Our target is a ComEA family DNA-binding protein from Aliamphritea, and the sequence may cover just one domain of it.

Target sequence: MYIWKYLQTVLISFFLIASAFTSAGNHQLDINTASAVQFAEHLNGVGAKKATAIVAYREQLGGFTDLEQLKDVKGIGEGIFAKNRDRIMLSLPAAPASGPEMKPEAESEPAS

Starting nanobody (VHH): EVQLVESGGGLVQAGGSLRLSCVASGIISSLNNMAWYRQPPGNERDWVATIFGTKLRYADSVKGRFTVSRDNAKNTLYLQMNSLEPEDTATYYCWDNKRKIWGQGTLVTVSS

Computed backbone of the complex, before any changes:
Amino acid sequence: MYIWKYLQTVLISFFLIASAFTSAGNHQLDINTASAVQFAEHLNGVGAKKATAIVAYREQLGGFTDLEQLKDVKGIGEGIFAKNRDRIMLSLPAAPASGPEMKPEAESEPAS
Amino acid sequence: EVQLVESGGGLVQAGGSLRLSCVASGIISSLNNMAWYRQPPGNERDWVATIFGTKLRYADSVKGRFTVSRDNAKNTLYLQMNSLEPEDTATYYCWDNKRKIWGQGTLVTVSS
Repeated sequence: MYIWKYLQTVLISFFLIASAFTSAGNHQLDINTASAVQFAEHLNGVGAKKATAIVAYREQLGGFTDLEQLKDVKGIGEGIFAKNRDRIMLSLPAAPASGPEMKPEAESEPAS
Repeated sequence: EVQLVESGGGLVQAGGSLRLSCVASGIISSLNNMAWYRQPPGNERDWVATIFGTKLRYADSVKGRFTVSRDNAKNTLYLQMNSLEPEDTATYYCWDNKRKIWGQGTLVTVSS
């Protein structure tokens, strides 16, 4: 006779689940933060050797400024770049001209 | 601390030219790793050009019309824009890739 107690518990536990609806499908790898392992696992035609070269070039640049800089990496040409174009991204920090609401000037400047 | 200040924007007729300036102030830093971006009204920021050492790279949409140059004595990066088109209308931002800082932007409006 324990099954009907279990049924009552199940019915009461049904809360609204506000699931975070993340976009399924387009997993884009940020070329400025990805590890060599992530490059090798997520990019077509990019194995461990090419992935290490991407990371090394990123370090030389101090970070990528555009996606096409990947084509400067040995073994990554137009074909491999084009095949992976939809798998990569480069997010930029927000520009100050579209920055947050300005704080009051009196608070940001100490009176002396 | 380093600050970037863009200037030279304004209203220009299609087919005209403008030269943008990006003055770096603060500590002495090479302008060796810099980029220009632009943000058209109501759109995302787009890459325009990069200077890294002696290497210059341009977006296809501006190649042959825009030229990046540098004046080390004035700590100033320039963007020469020729044969301007209405599609070039945007706020133009200078980017220091080593320090990850934006300038405040300068508005370019190209009218037909």

The site combines helical residues, including Y57, L61 and D72, with loops running from G62 to D66 and from L92 to P96. The nanobody meets it with all three CDRs and part of its framework. I number both chains sequentially, without an antibody numbering scheme.

Every structure and binding effect I describe is computed, and none is measured. Each round makes one substitution in the running best, which at first is the starting nanobody.

## Round 1: N97D

We begin in the binder's CDR3, where N97 hydrogen-bonds to the backbone of target G63 and rests against T65. Predicted affinity following N97D turns out much lower, and the variant has no reliable bound arrangement. Aspartate has nearly the shape of asparagine, but is negative and cannot donate a hydrogen bond, probably a poor match for backbone carbonyls. We keep N97.

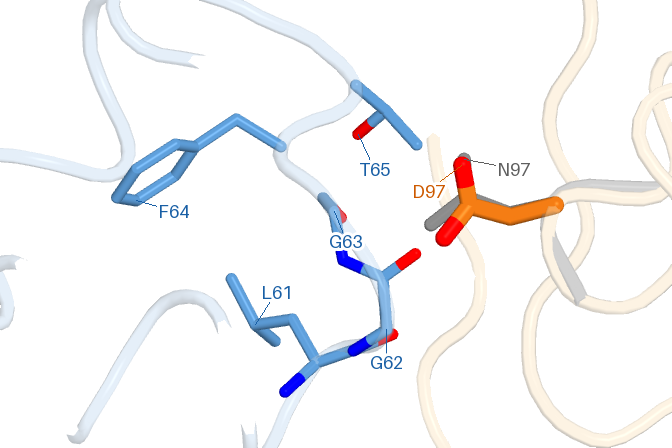
N97D overlaid on the earlier pose near target G62, G63 and T65, with the old side chain gray, the new one orange and target residues blue. Here and below, any dashes link polar atoms that lie close in one sampled model; the text counts only contacts that most of the models share.

## Round 2: K55R

Binder K55, in CDR2, only grazes target Y57. The way I read the prediction, K55R is a large loss for binding, leaving no trustworthy placement on the target. The charge is conserved, and so faint an original contact does not explain the result. K55 stays.

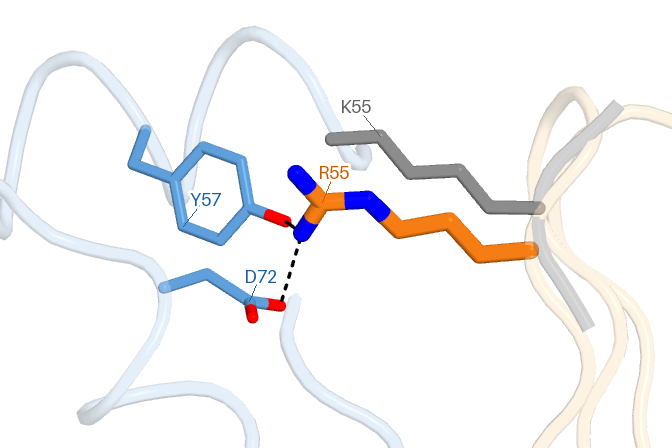
K55R beside target Y57 and D72.

## Round 3: R57K

Also in CDR2, binder R57 forms a salt bridge with target D72. For modelled binding, R57K is very harmful, and no convincing complex emerges. Lysine is still positive, so I infer that charge alone is insufficient. Arginine reaches farther, and its flat guanidinium group can donate hydrogen bonds in several directions. We retain it.

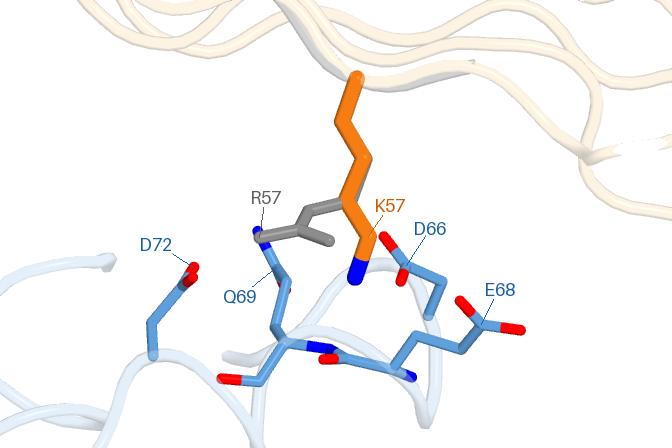
R57K overlaid on the earlier pose near target D66, E68, Q69 and D72.

## Round 4: R57A

Now the same arginine, the partner of target D72, is cut back to a methyl group. With R57A introduced, the computed verdict is severe impairment, again without a dependable pose. Alanine can neither reach the carboxylate nor balance its charge, which suggests that the arginine serves as an anchor. The running best is unchanged.

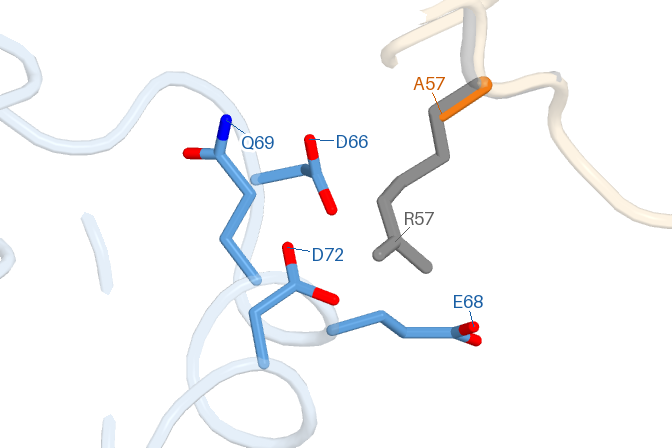
R57A overlaid on the earlier pose near target D66, E68, Q69 and D72.

## Round 5: N97S

We return to binder N97, which touches target T65 and the G63 backbone. If N97S were made, binding would be expected to improve.

Serine gives up the packing on T65 but hydrogen-bonds to the backbones of both G62 and G63. Binder N33 trades its hydrogen bond to the L61 backbone for bonds to the G63 backbone and Q69, and now packs against L61. Binder R45 loses its bond to the P93 backbone. My inference is that a small, neutral hydroxyl fits this glycine loop more closely than an amide, while keeping the donor that aspartate lacks. N97S enters the running best.

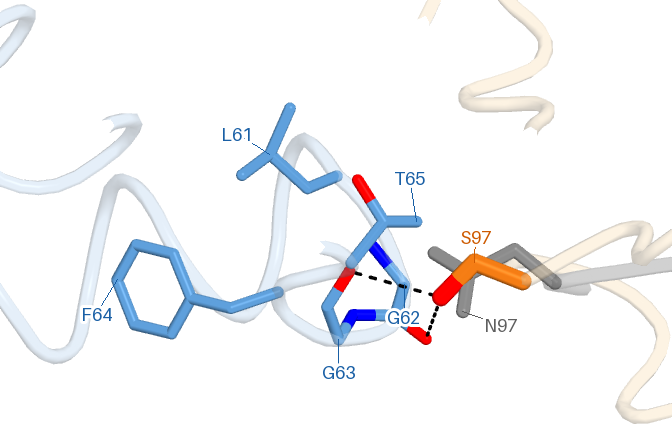
N97S beside target L61, G62, G63 and T65.

## Round 6: F52R

In the running best, the ring of F52 in CDR2 lies against target Y57, Q60 and L61. According to the prediction, F52R makes the binder worse at holding the target.

Arginine hydrogen-bonds to Y57 and still touches L61, but the pose shifts. Although binder R45 gains contact with target L92, W102 loses it, and S97 loses its bonds to the glycine loop. A flexible, charged chain seems a poor replacement for a ring on this largely nonpolar patch. We keep F52.

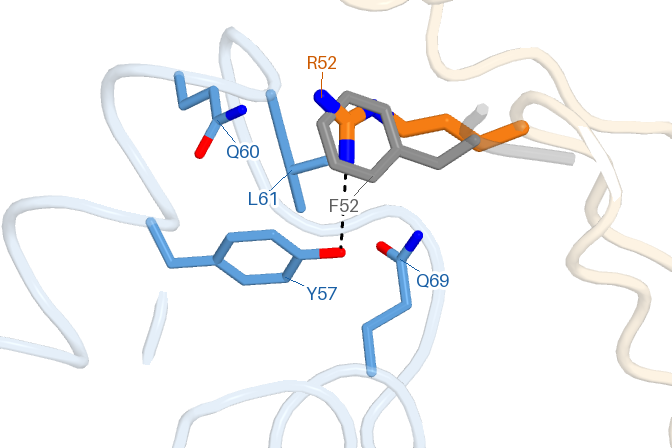
F52R beside target Y57, Q60, L61 and Q69.

## Round 7: W95M

Binder W95, in CDR3, packs against target L92 and P93. Computed affinity following W95M turns out higher.

Methionine keeps only the P93 contact, and binder K100 now packs against that proline too. Perhaps a slimmer hydrophobic side chain lets its neighbors settle around the target loop. Notice that a residue can touch less of the target while the design as a whole does better. W95M joins N97S in the running best.

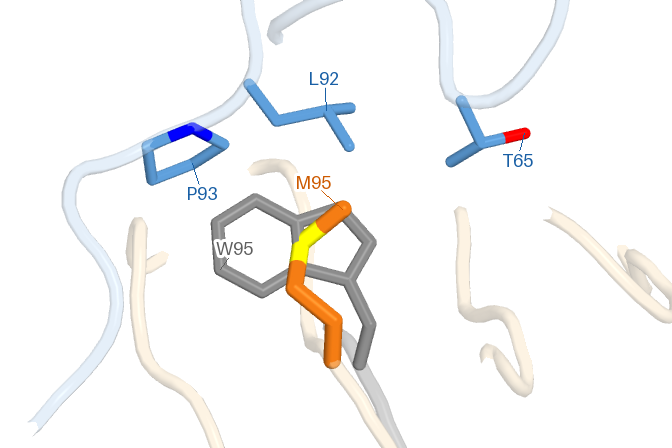
W95M beside target T65, L92 and P93.

## Round 8: F52L

Next, leucine replaces binder F52 on target Y57, Q60 and L61. As I see the model, F52L is a major loss for binding.

Leucine reaches only L61. Binder K55 gains a salt bridge with D72, while R57 loses its bond to the E68 backbone and its packing on Q69, and moves away from the positive K71. Hydrophobicity alone is apparently not enough: the ring may both span the patch and help position CDR2. F52 remains.

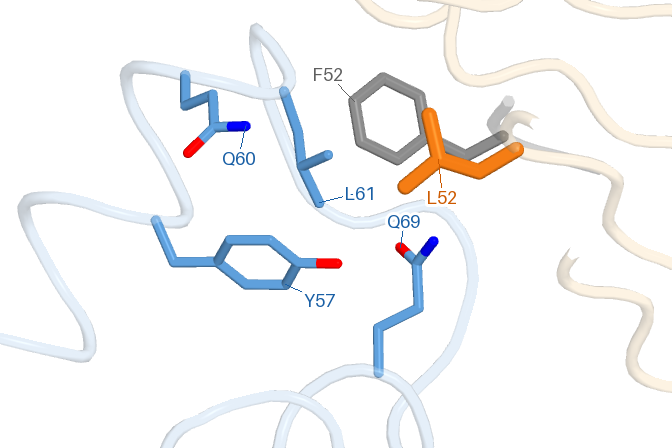
F52L beside target Y57, Q60, L61 and Q69.

## Round 9: F52M

Methionine offers a longer, more flexible chain where binder F52 covers target Y57, Q60 and L61. For predicted binding, F52M is harmful, though less so than leucine.

Again only the L61 contact survives. Binder K55 comes to rest against D72, and R57 loses its packing on Q69. Flexibility may soften the disruption, but it does not seem to replace a broad, flat surface. We stay with phenylalanine.

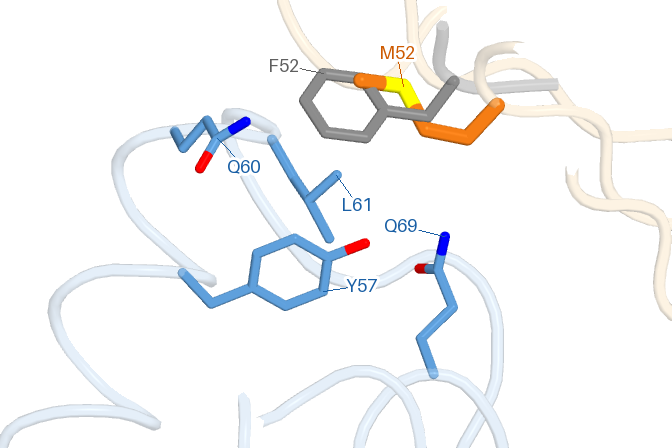
F52M beside target Y57, Q60, L61 and Q69.

## Round 10: R57D

By now binder R57 forms salt bridges with target E68 and D72, hydrogen-bonds to the E68 backbone, and packs along E68, Q69 and K71, despite sharing the charge of K71. If R57D is introduced, the predicted verdict is heavy impairment, with no credible docking. A short acid probably forfeits that network and is repelled by the target's carboxylates. As with lysine and alanine, we keep arginine.

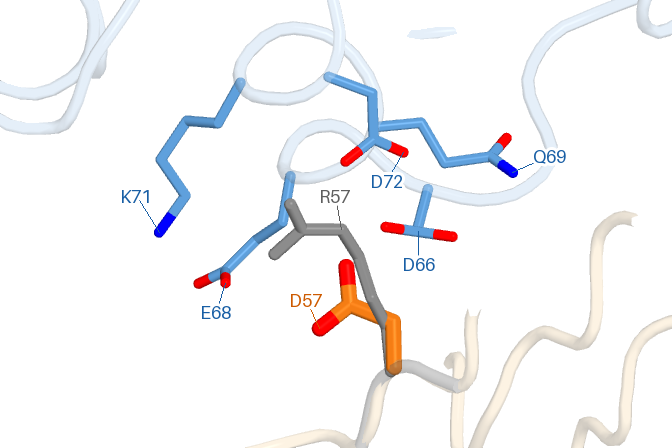
R57D overlaid on the earlier pose near target E68, Q69, K71 and D72.

## Round 11: A35P

Binder A35, in CDR1, sets its methyl group against target T65. If A35P were made, the model says binding would be badly compromised.

Proline still touches T65, and binder K55 gains contact with D72. However, S97 loses its bonds to G62 and G63, and R57 stops packing on K71. Proline adds bulk and constrains the backbone, and either could disturb the fit nearby. A35 stays.

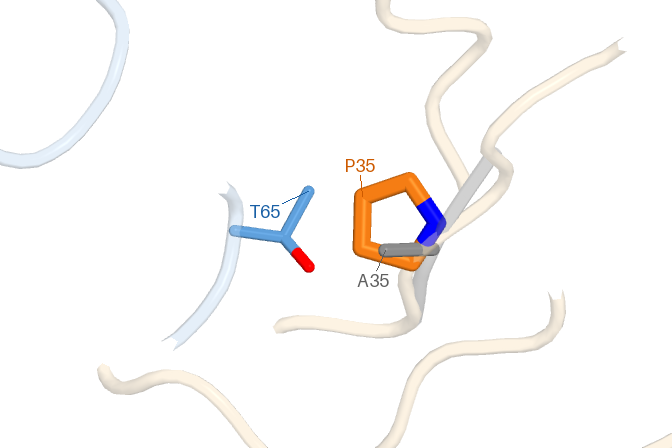
A35P beside target T65.

## Round 12: N33T

Binder N33, also in CDR1, packs on target L61 and hydrogen-bonds to Q69 and the G63 backbone. According to the calculation, N33T leaves the binder with a weaker hold on the target.

Threonine stays against L61 and bonds to its backbone, but no longer links G63 and Q69. Binder K55 gains a salt bridge with D72 and K98 packs on G62, while T50 loses a hydrogen bond to D66 and R57 loses its packing on K71. The amide's reach, with both a donor and an acceptor, probably suits this spot better. We keep N33.

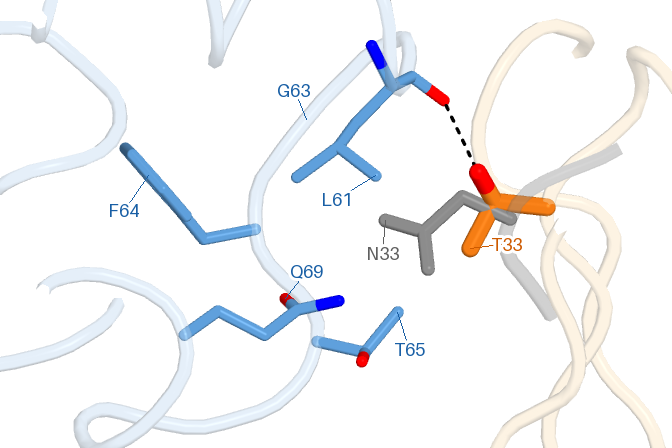
N33T beside target L61, G63 and Q69.

## Round 13: N33D

Aspartate preserves the shape of binder N33, which sits among target L61, G63 and Q69. Modelled affinity following N33D turns out far lower, and the binder's placement becomes uncertain. The likely costs are a missing donor and a partly buried charge. Together with threonine, this suggests that length and neutral amide chemistry both matter, so asparagine remains.

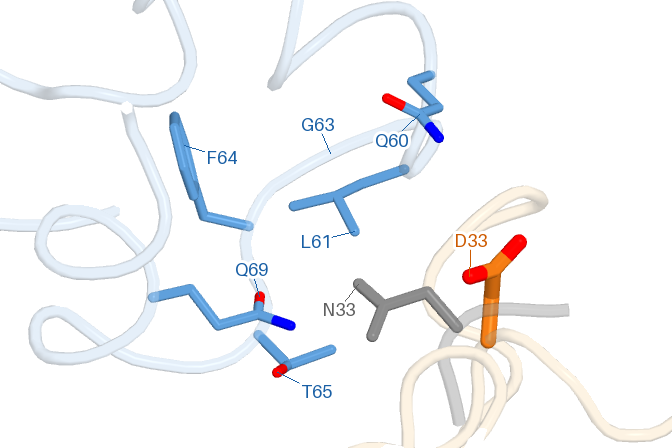
N33D overlaid on the earlier pose near target L61, G63 and Q69.

## Round 14: F52W

Here a larger aromatic replaces binder F52 against target Y57, Q60 and L61. To my eye, the prediction makes F52W a big loss for binding, with no well-defined complex. Tryptophan may simply be too wide. Given the arginine, leucine and methionine results, the patch seems to need a ring of about phenylalanine's size, and we retain F52.

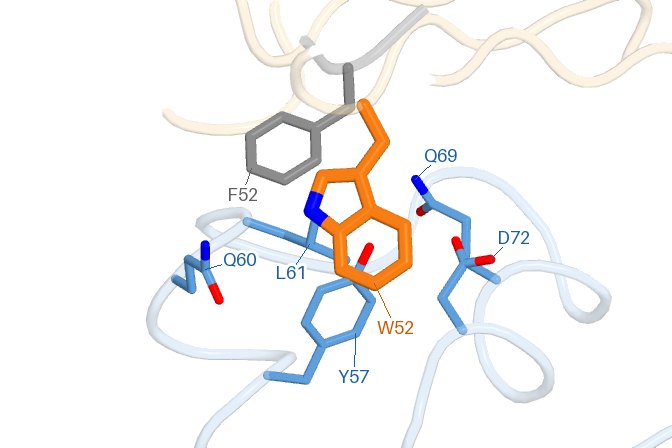
F52W overlaid on the earlier pose near target Y57, Q60 and L61.

## Round 15: A35N

This substitution puts a polar amide where binder A35 meets target T65. For computed binding, A35N is highly damaging and yields no pose we can rely on. Asparagine could in principle hydrogen-bond to threonine, but I suspect there is little room for it, as may also be true of proline. Alanine stays.

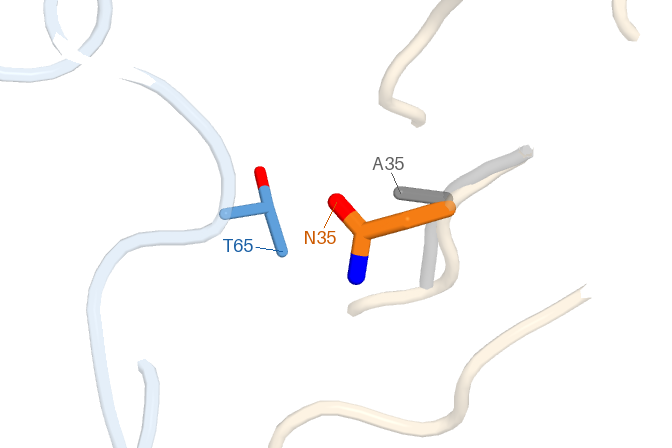
A35N overlaid on the earlier pose near target T65.

## Round 16: K98V

Binder K98, in CDR3, just brushes target L61 and G62. With K98V in place, the predicted verdict is a steep decline in binding. Valine brushes the same residues, so the contacts offer no explanation. Lost charge or an altered loop shape could be responsible, but that is speculation. We keep K98.

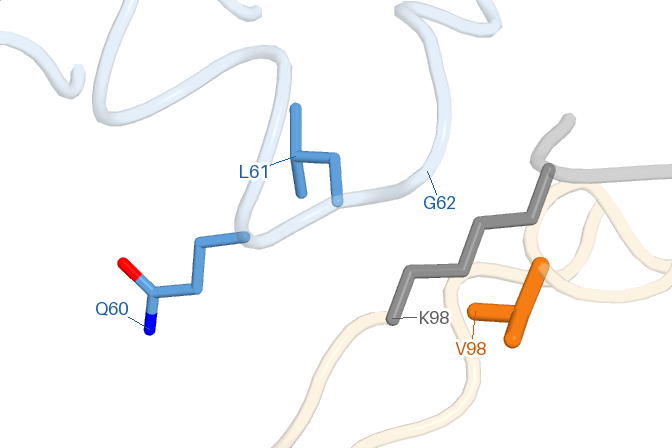
K98V beside target Q60, L61 and G62.

## Round 17: M95L

Binder M95 rests on target P93. If M95L were made, binding would be expected to stay about the same.

Leucine keeps P93 and adds contact with T65, while binder R57 loses its packing on Q69. This position appears to accept either medium-sized hydrophobic side chain in place of the bulky tryptophan. With no clear gain, the running best keeps methionine.

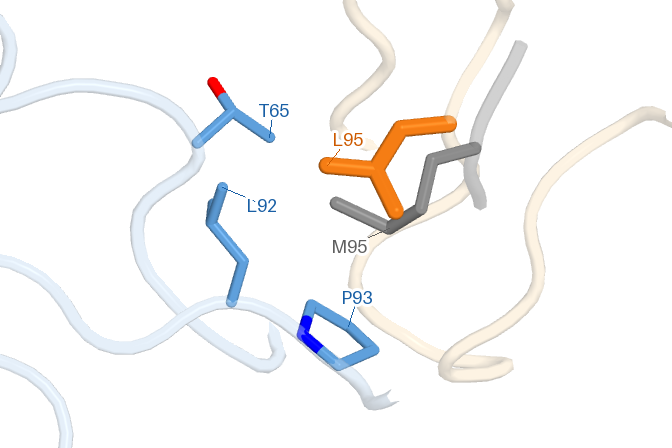
M95L beside target T65, L92 and P93.

## Round 18: A35I

Isoleucine brings a branched, nonpolar side chain to the contact between binder A35 and target T65. According to the prediction, A35I makes the binder much worse at holding the target.

The T65 contact persists, but the pose moves. Binder W47 now touches T65 and S97 bonds to the L61 backbone, while N33 loses its contacts with L61, G63 and Q69. Proline, asparagine and isoleucine differ chemically, yet all exceed alanine in size, so crowding is the simplest inference. A35 is retained.

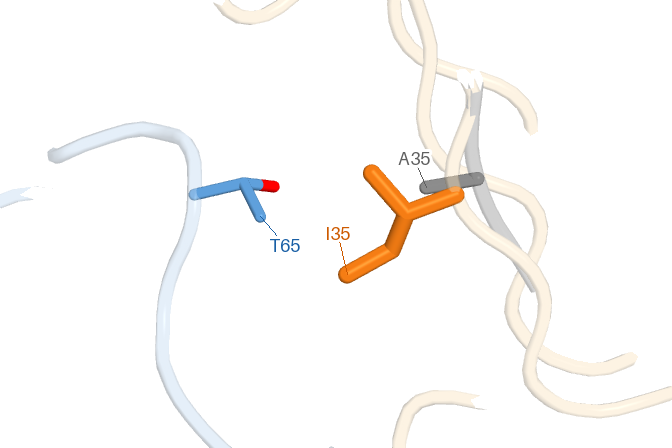
A35I beside target T65, with the old binder overlaid on the new pose.

## The design and its target

The best design overall carries N97S and W95M. It is predicted to bind far better than the starting nanobody, with a confidently modelled interface.

Final sequence: EVQLVESGGGLVQAGGSLRLSCVASGIISSLNNMAWYRQPPGNERDWVATIFGTKLRYADSVKGRFTVSRDNAKNTLYLQMNSLEPEDTATYYCMDSKRKIWGQGTLVTVSS

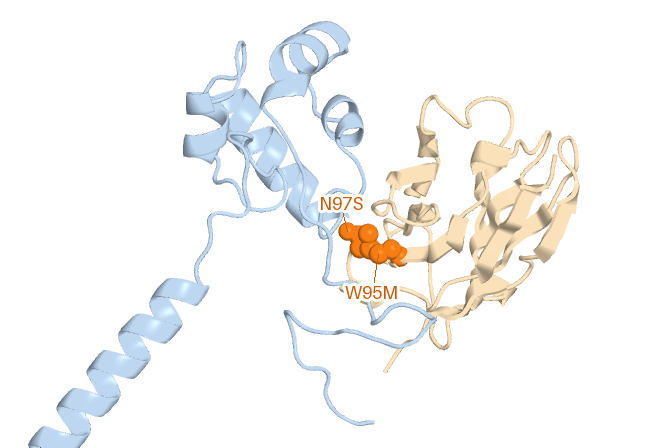
The final complex, with the target pale blue, the binder pale orange and the side chains that differ from the start as orange spheres.

So what does this target want? The predictions favor arginine at binder position 57, facing target E68 and D72, and phenylalanine at 52, spanning Y57, Q60 and L61. Around the target's glycine loop they favor neutral hydrogen-bond donors, asparagine at 33 and serine at 97. They also favor a small alanine at 35 against T65, and methionine or leucine at 95 against P93.

Binder Y37, W47, T50, K100 and W102 complete the modelled interface along the target's loops, though no round tests them.

The predictions argue against acids at binder positions 33, 57 and 97, extra bulk at 35, and a wider ring or a nonaromatic chain at 52. They also favor leaving K55 and K98 alone, since even these light contacts prove sensitive to the substitutions tried.